# Mutating a minibinder against a Bacillales helix-turn-helix regulator

An arginine on a helix, just after a threonine and an asparagine, marks the binding site on this target, a helix-turn-helix transcriptional regulator from Bacillales. The starting design was a helical minibinder of 90 residues. No binder was made or tested, so all structures and outcomes here are computed predictions.

Target sequence: MIYNLITQDTYEGVNTLAKEVKLRLRVLLAEKEWEQKDLVERTNLTNRAVSDLYNDKTKSYTKATLNELVQAFDVTDMNELFKIVETKDDVEDR

Starting binder sequence: SNLSPQERQIIKEEILYKALVKNLKDIFGVEDEFIANMLFDAFIVRAKKGDEQGALEELMEVLADKGVPHTEDSVKEFISKLLTVFRALN

This is the structural model for those sequences.
Amino acid sequence: MIYNLITQDTYEGVNTLAKEVKLRLRVLLAEKEWEQKDLVERTNLTNRAVSDLYNDKTKSYTKATLNELVQAFDVTDMNELFKIVETKDDVEDR
Amino acid sequence: SNLSPQERQIIKEEILYKALVKNLKDIFGVEDEFIANMLFDAFIVRAKKGDEQGALEELMEVLADKGVPHTEDSVKEFISKLLTVFRALN
């Protein structure tokens, strides 16, 4: 029985498994070959809202905003719109 | 002048946002940019769709989630004042 080895590895693994939600908007825009203004024109979102979404400045998402994104990109699974990134607390923002 | 259609739309959005910030303070006593941004995003999308009931429901949900005291009548007053500005701009 190797309780100490299992406990050590599991304990260290838990410390490195922080999860964060990331919006895939830049990828979706690139796949459509859309600029931000194209999304504004095709939705009820404002120029500021789209800019904030694109630059990862949005801290909270309203249902209204999410519905606009789902419609614009014809999303059928929320994993197309969001992904979960597992980080070691060293998330790089671009 | 030489403002593009997009620049004109941004100015309208700023005017409406300022009206939202003022009424958020006047009606609810709140001066919080994150709360204002959430309420604005929900309001404008719903207003453009003519969905006043959806605006009422979602704005009440945001206020409740953020612990802001409110009543249905106070949120209706808030929305009514914003709709007046929205219609004047559009």
């Amino acid at each position: 029985m190797i309780y100490n080895l299992i406990t050590q590895d599991t304990y260290e693994g838990v410390n490195t498994l922080a999860k964060e939600v990331k919006l895939r908007l830049r990828v979706l825009l690139a796949e459509k070959e859309w600029e931000q203004k194209d999304l504004v024109e095709r939705t009820n979102l404002t120029n500021r809202a789209v800019s904030d979404l694109y630059n990862d400045k949005t801290k909270s998402y309203t249902k209204a905003t999410l519905n606009e994104l789902v419609q614009a990109f014809d999303v059928t699974d929320m994993n197309e719109l969001f992904k979960i990134v597992e980080t070691k607390d060293d998330v790089e923002d671009r | 002048s030489n403002l593009s259609p997009q620049e004109r739309q941004i100015i309208k959005e700023e005017i409406l946002y300022k009206a939202l910030v003022k009424n958020l303070k006047d009606i609810f006593g709140v001066e919080d940019e994150f709360i204002a941004n959430m309420l604005f995003d929900a309001f404008i999308v719903r207003a453009k769709k003519g969905d006043e009931q959806g605006a009422l429901e979602e704005l009440m949900e945001v206020l409740a989630d953020k612990g802001v005291p409110h009543t249905e009548d106070s949120v209706k007053e808030f929305i009514s004042k914003l709709l007046t500005v929205f219609r004047a701009l559009n």

In the starting model, the binder's first helix met target Thr46 and Asn47. Its second helix lay across the target's Asn44 and Ser60 loops and reached the arginine, Arg48. Its third helix contacted the backbone of target Lys63 and Ala64.

## Round 1: Val45Ile

Per the model, Val45Ile probably did not alter affinity. On the binder's second helix, valine rested against target Asn44, Ala64 and Glu68. The larger isoleucine kept those contacts and also reached target Leu45 and Thr65, but the added coverage brought no evident benefit. The starting design was retained.

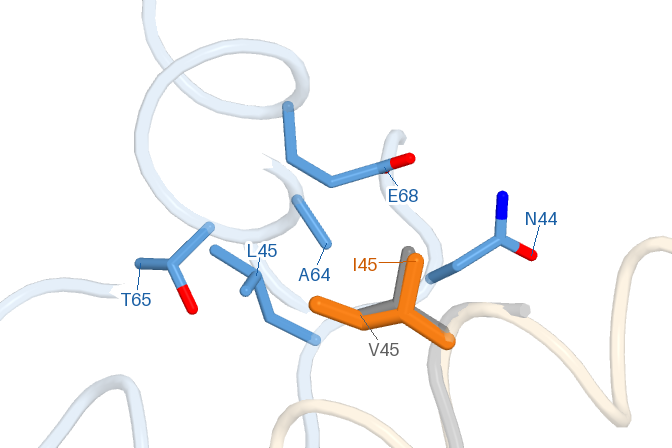
Binder Val45Ile, with the old side chain gray, the new one orange, and target Asn44, Leu45, Ala64, Thr65 and Glu68 blue. Only one of the repeated predictions is pictured each time, with dashes for its possible hydrogen bonds; the text counts only contacts that most of the models share.

## Round 2: Ile44Val

The Ile44Val variant was predicted to engage the target more strongly than the starting design did. This second-helix position leaned on target Thr46 before and after, so the contacts did not explain the gain. A shorter side chain may have sat more easily against the target loop. Valine was carried forward.

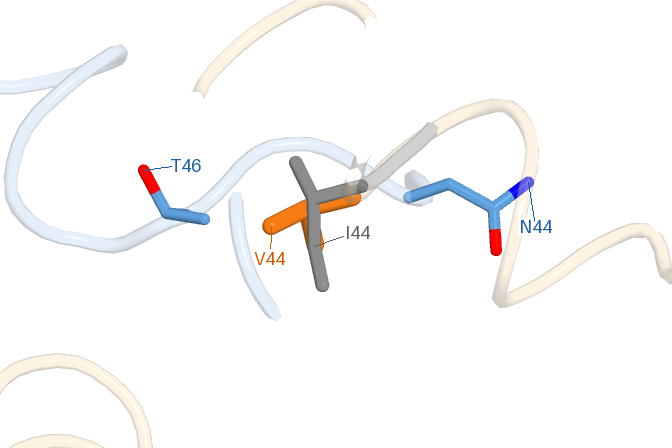
Binder Ile44Val beside target Asn44 and Thr46.

## Round 3: Glu13Gln/Lys66Asn

With Glu13Gln/Lys66Asn, predicted binding was far down on the best design so far. On the first helix, glutamine preserved glutamate's hydrogen bonds to target Asn47 and its contact with Thr46, but no longer packed against Asn47. On the third helix, asparagine lost lysine's hydrogen bond to target Ser60. Binder Gln6 also let go of target Asn47. The cost could not be assigned to either mutation alone, and both were dropped.

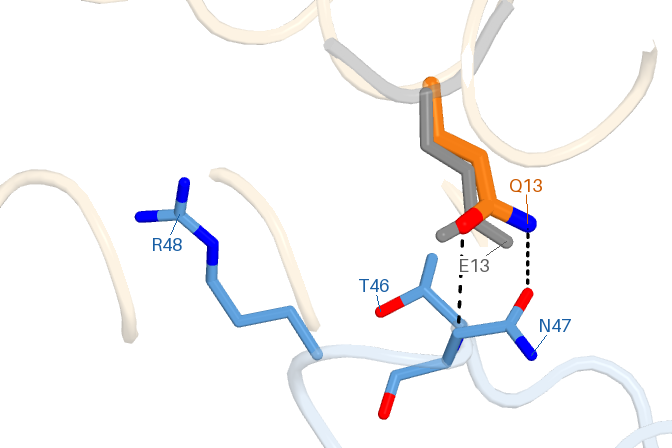
Binder Glu13Gln with target Thr46, Asn47 and Arg48.

## Round 4: Gln6Arg/Ala47Ser

When Gln6Arg/Ala47Ser was introduced into the best design so far, modelled binding improved. On the first helix, arginine hydrogen-bonded to target Asn47 as glutamine had, and its longer chain also lay against target Lys37. Binder position 47, on the second helix, made no lasting target contact in either form. The contacts suggested a role for arginine, but the mutations were never separated, and both were kept.

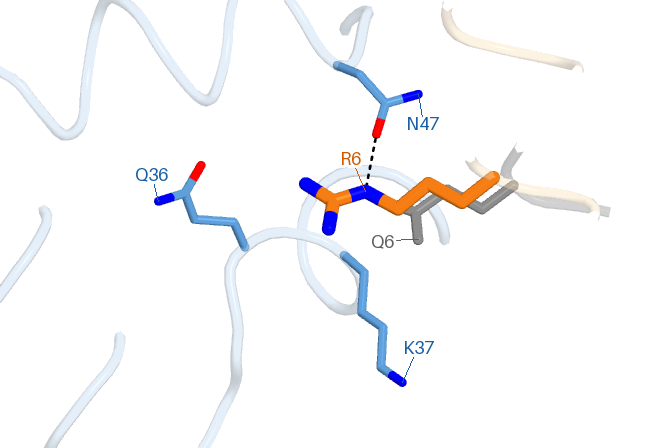
Binder Gln6Arg near target Gln36, Lys37 and Asn47.

## Round 5: Val44Gln

The Val44Gln variant was computed to bind far less strongly than the best design so far. Glutamine still touched target Thr46, but binder Phe40, a helical turn away, lost its own contact with that threonine. A longer, polar side chain may have disturbed the close fit around the loop. Valine stayed.

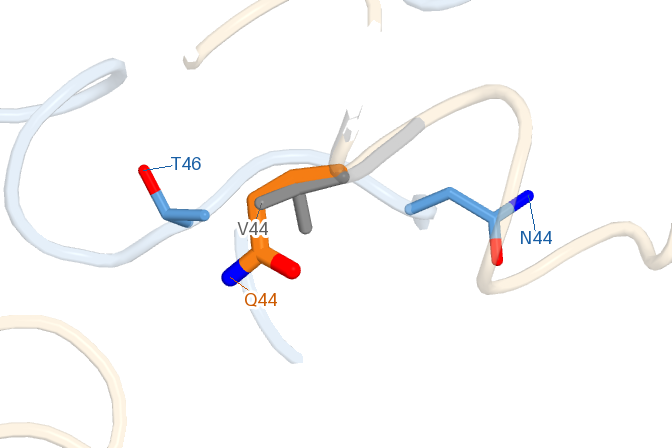
Binder Val44Gln beside target Asn44 and Thr46.

## Round 6: Glu13Ile

Under Glu13Ile, the predicted interaction was strongly disfavoured. Glutamate had nestled against target Thr46 and Asn47, hydrogen-bonding to the latter's backbone and side chain. The variant could not be placed reliably, leaving its contacts unknown. An isoleucine side chain cannot form hydrogen bonds, which plausibly explained the loss, and the mutation was discarded.

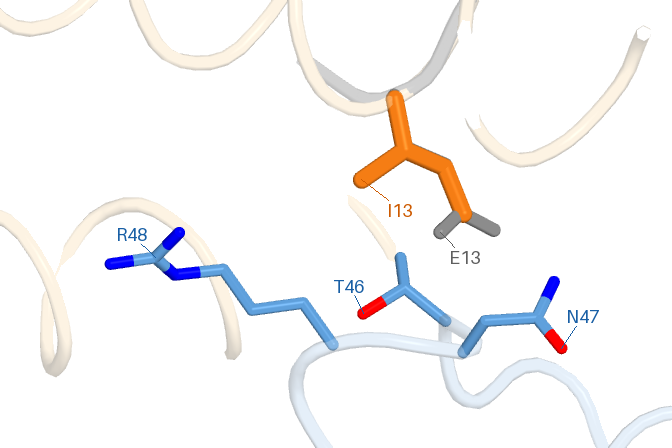
Binder Glu13Ile laid onto the earlier design's pose, with target Thr46, Asn47 and Arg48.

## Round 7: Lys48Leu

According to the model, Lys48Leu probably lowered affinity. Both side chains, late in the binder's second helix, rested on target Asn44, so the contacts offered no clear cause. Flexible, charged lysine may have suited that polar neighbour better than a branched hydrocarbon did. Lysine was retained.

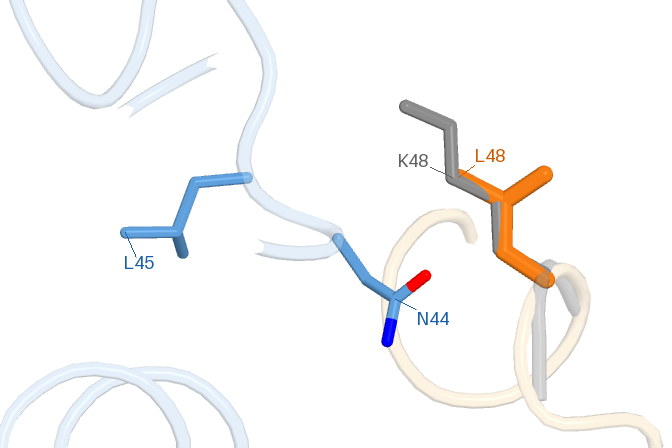
Binder Lys48Leu next to target Asn44 and Leu45.

## Round 8: Val45Glu

The Val45Glu variant was expected to engage the target far more weakly than the best design so far did. Valine had sat among target Asn44, Leu45, Ala64 and Glu68, whereas the variant gave no trustworthy arrangement of the complex. In the old position, a carboxylate would probably have been partly buried near the like charge of target Glu68. The mutation was rejected.

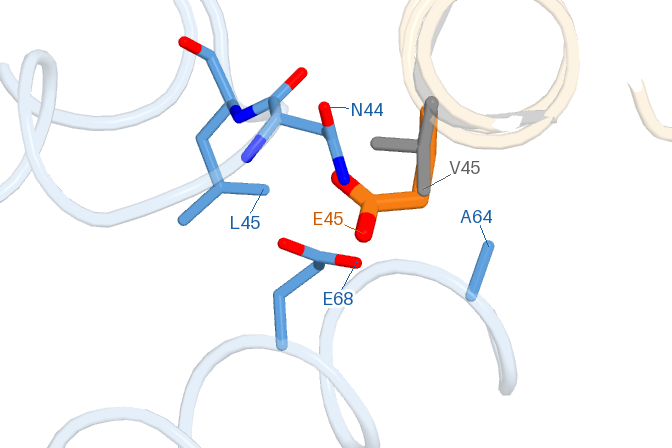
Binder Val45Glu laid onto the earlier design's pose, with target Asn44, Leu45, Ala64 and Glu68.

## Round 9: Tyr17Asn

Tyr17Asn sent predicted binding sharply down against the best design so far. The first-helix tyrosine had lain against target Arg48, and the variant's position on the target was too uncertain to read. An aromatic ring offers arginine a broad surface that the small asparagine presumably could not replace. Tyrosine stayed.

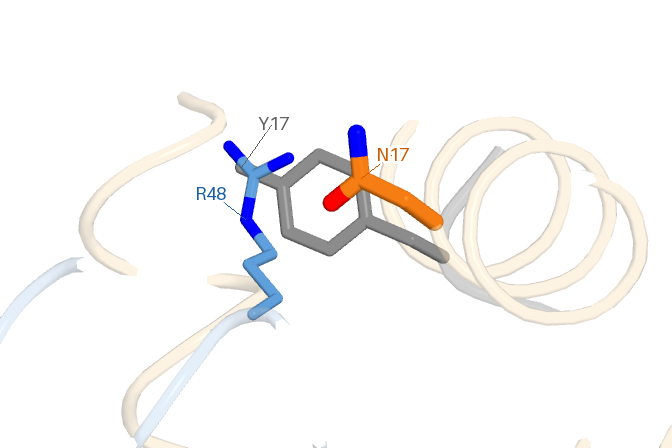
Binder Tyr17Asn laid onto the earlier design's pose, with target Arg48.

## Round 10: Arg46Leu

When Arg46Leu was introduced, computed binding held steady. The second-helix arginine had only grazed target Lys63 and Ala64. Leucine settled onto Ala64, while binder Glu58 lost its hydrogen bond to the backbone of target Lys63. The gain and loss may have cancelled, and leucine was not adopted.

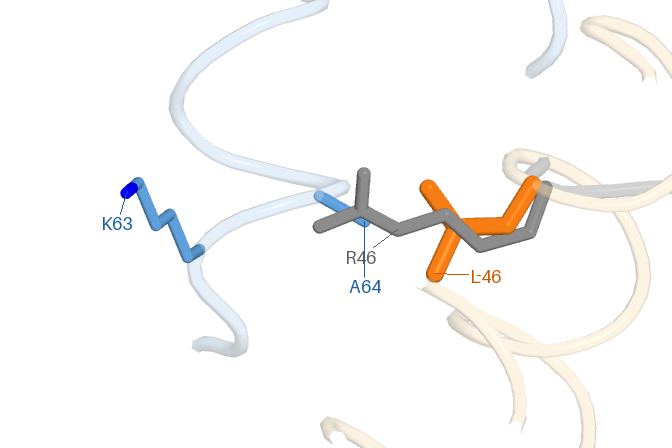
Binder Arg46Leu near target Lys63 and Ala64.

## Round 11: Glu58Gln

The Glu58Gln variant was predicted to bind much more weakly than the best design so far. From the third helix, glutamate had hydrogen-bonded to the backbone of target Lys63 and Ala64, whereas glutamine merely rested on Ala64. These residues begin a target helix, where exposed backbone NH groups typically welcome a negative charge. The neutral amide was probably a poor substitute, and glutamate was kept.

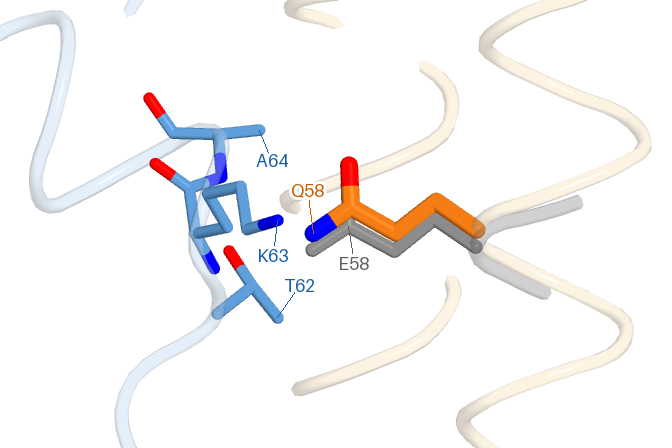
Binder Glu58Gln with target Thr62, Lys63 and Ala64.

## Round 12: Phe34Glu

Under Phe34Glu, the modelled interaction was favoured. Early in the second helix, phenylalanine had leaned on target Lys59. Glutamate instead lay against target Ser60 and hydrogen-bonded to it. This polar loop seemed to prefer a hydrogen-bonding partner to a hydrophobic ring, and the mutation joined the best design so far.

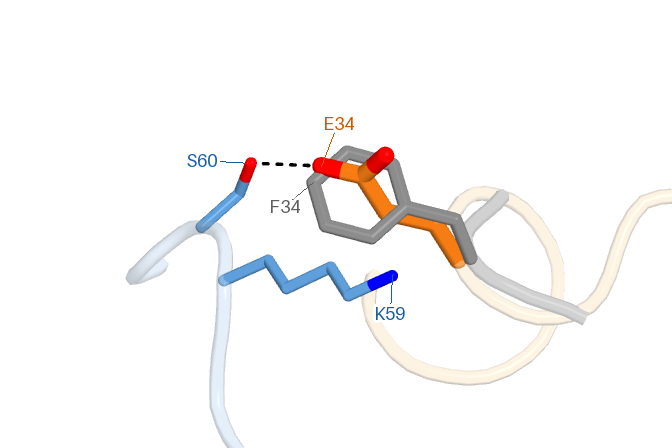
Binder Phe34Glu beside target Lys59 and Ser60.

## Round 13: Val44Ala

Per the model, Val44Ala probably left affinity unchanged. Alanine only brushed target Thr46, and binder Glu33 lost a salt bridge to target Arg48. In possible compensation, binder Glu13 gained a hydrogen bond to that arginine's backbone, binder Phe40 settled against the same residue, and binder Ala42 met target Thr62. A very small side chain thus appeared tolerable, but valine remained.

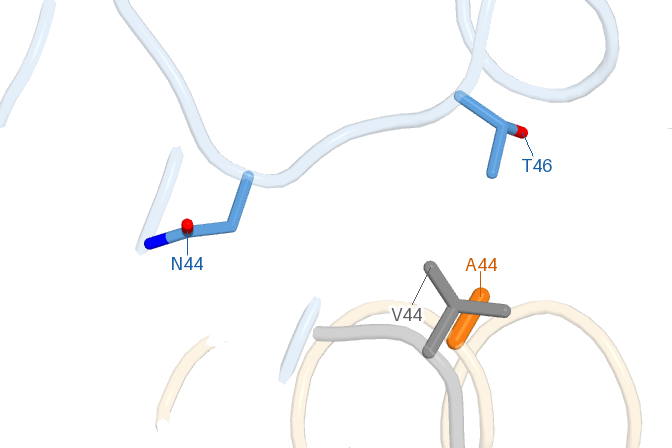
Binder Val44Ala beside target Asn44 and Thr46.

## Round 14: Asn37Asp

The Asn37Asp variant was predicted to engage the target about as strongly as the best design so far did. The second-helix asparagine had scarcely reached target Arg48 and Asp52. Aspartate formed a salt bridge with the arginine, which also gained hydrogen bonds from binder Tyr17 and, at its backbone, binder Glu13. However, the new charge sat close to target Asp52, and repulsion may have offset the gains. Asparagine was retained.

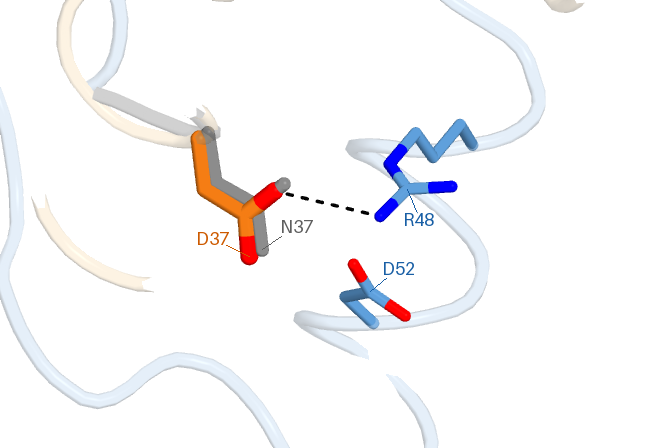
Binder Asn37Asp with target Arg48 and Asp52.

## Round 15: Asp65Glu

Asp65Glu left computed binding flat against the best design so far. Neither side chain made a persistent target contact from this third-helix position, so lengthening the acid presumably changed little at the interface. The mutation was not carried forward.

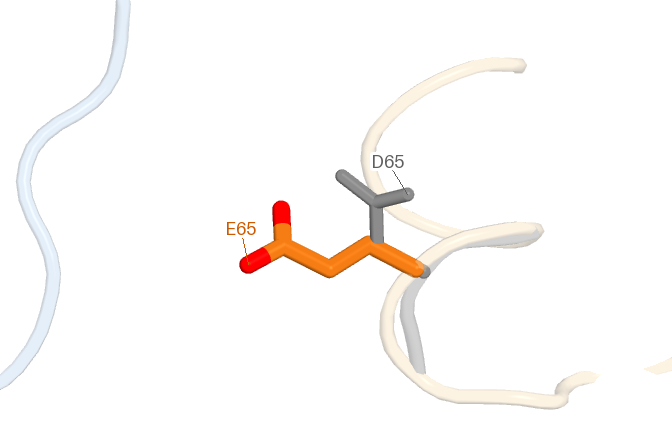
Binder Asp65Glu, with no target residue close enough to be drawn.

## Round 16: Arg46Tyr

When Arg46Tyr was introduced into the best design so far, predicted binding improved. Arginine by then rested on target Ala64, and tyrosine did likewise. Binder Glu58 gained contact with target Thr62, while binder Glu33 lost its salt bridge to target Arg48 and binder Val45 drew away from target Leu45. These mixed shifts gave no simple explanation. Since leucine had brought no gain, the ring's shape may have mattered more than removal of the charge. Tyrosine was kept.

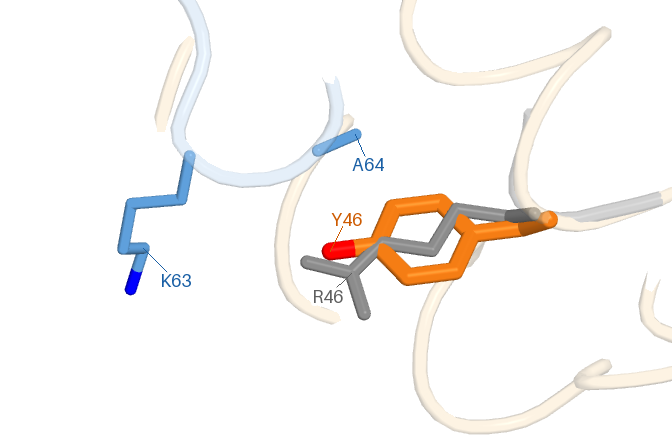
Binder Arg46Tyr near target Lys63 and Ala64.

## Round 17: Glu13Asn

The Glu13Asn variant was computed to bind less strongly than the best design so far. Asparagine only skimmed target Thr46 and lost the hydrogen bonds to target Asn47, probably for lack of reach. Binder Arg6 also parted from target Lys37, and binder Phe40 from target Thr46. Glutamate stayed.

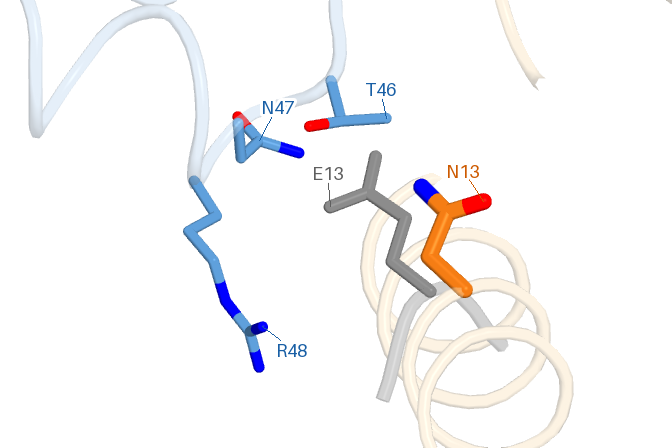
Binder Glu13Asn with target Thr46, Asn47 and Arg48.

## Round 18: Val45Thr

Under Val45Thr, the predicted interaction was disfavoured. Threonine kept valine's contacts with target Ala64 and Glu68, but traded packing against Asn44 for a hydrogen bond to its backbone. Binder Glu13 and Asn37 gained hydrogen bonds to target Arg48, and binder Lys49 touched target Asn44. These additions did not explain the decline, though shielding a hydroxyl from water may have cost more than they repaid. Valine was retained.

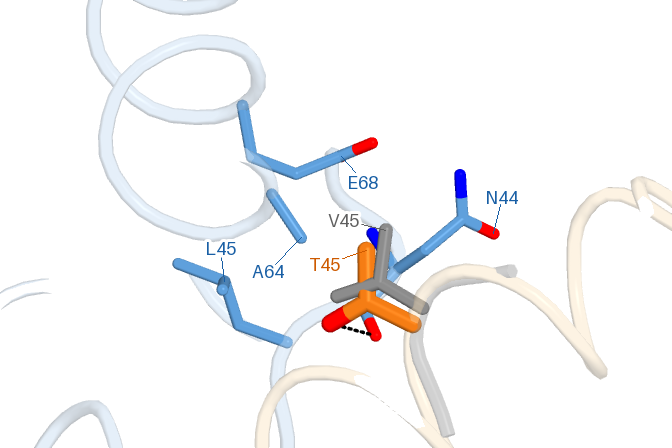
Binder Val45Thr among target Asn44, Leu45, Ala64 and Glu68.

## The final design: Gln6Arg/Phe34Glu/Ile44Val/Arg46Tyr/Ala47Ser

The best design overall came from round 16. It was predicted to bind far better than the start, and its interface was modelled with confidence.

Final binder sequence: SNLSPRERQIIKEEILYKALVKNLKDIFGVEDEEIANMLFDAFVVYSKKGDEQGALEELMEVLADKGVPHTEDSVKEFISKLLTVFRALN

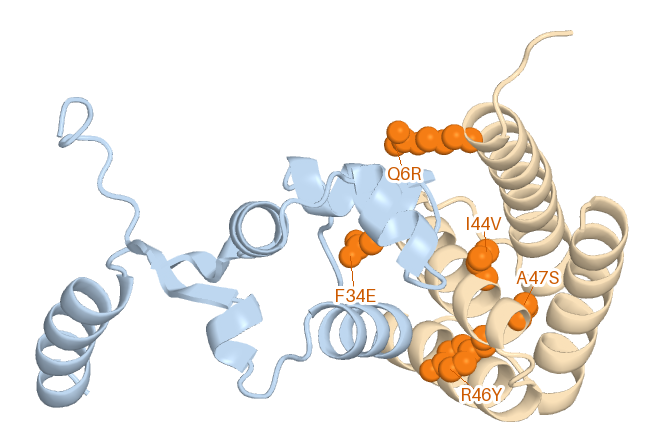
The final complex, with the target pale blue, the binder pale orange, and side chains that differ from the start as orange spheres.

## What this target wants from a binder

The predictions favoured glutamates positioned to accept hydrogen bonds: binder Glu13 at target Asn47, binder Glu58 at the backbone of target Lys63 and Ala64, and binder Glu34 at target Ser60. They also favoured compact nonpolar side chains, with valine or alanine at binder position 44 by target Thr46, and valine or isoleucine at position 45 by target Ala64 and Glu68.

Tyrosine was preferred at binder position 17, near target Arg48, and at position 46, against target Ala64. Lysine fared better than leucine at binder position 48, while binder Arg6 was supported only together with Ser47.

On the binder, the predictions argued against shorter or nonpolar residues at position 13, asparagine at 17, glutamine at 44 or 58, and polar or acidic residues at 45. Added contacts alone did not ensure better predicted binding, as when a new salt bridge to target Arg48 also placed an acid beside target Asp52.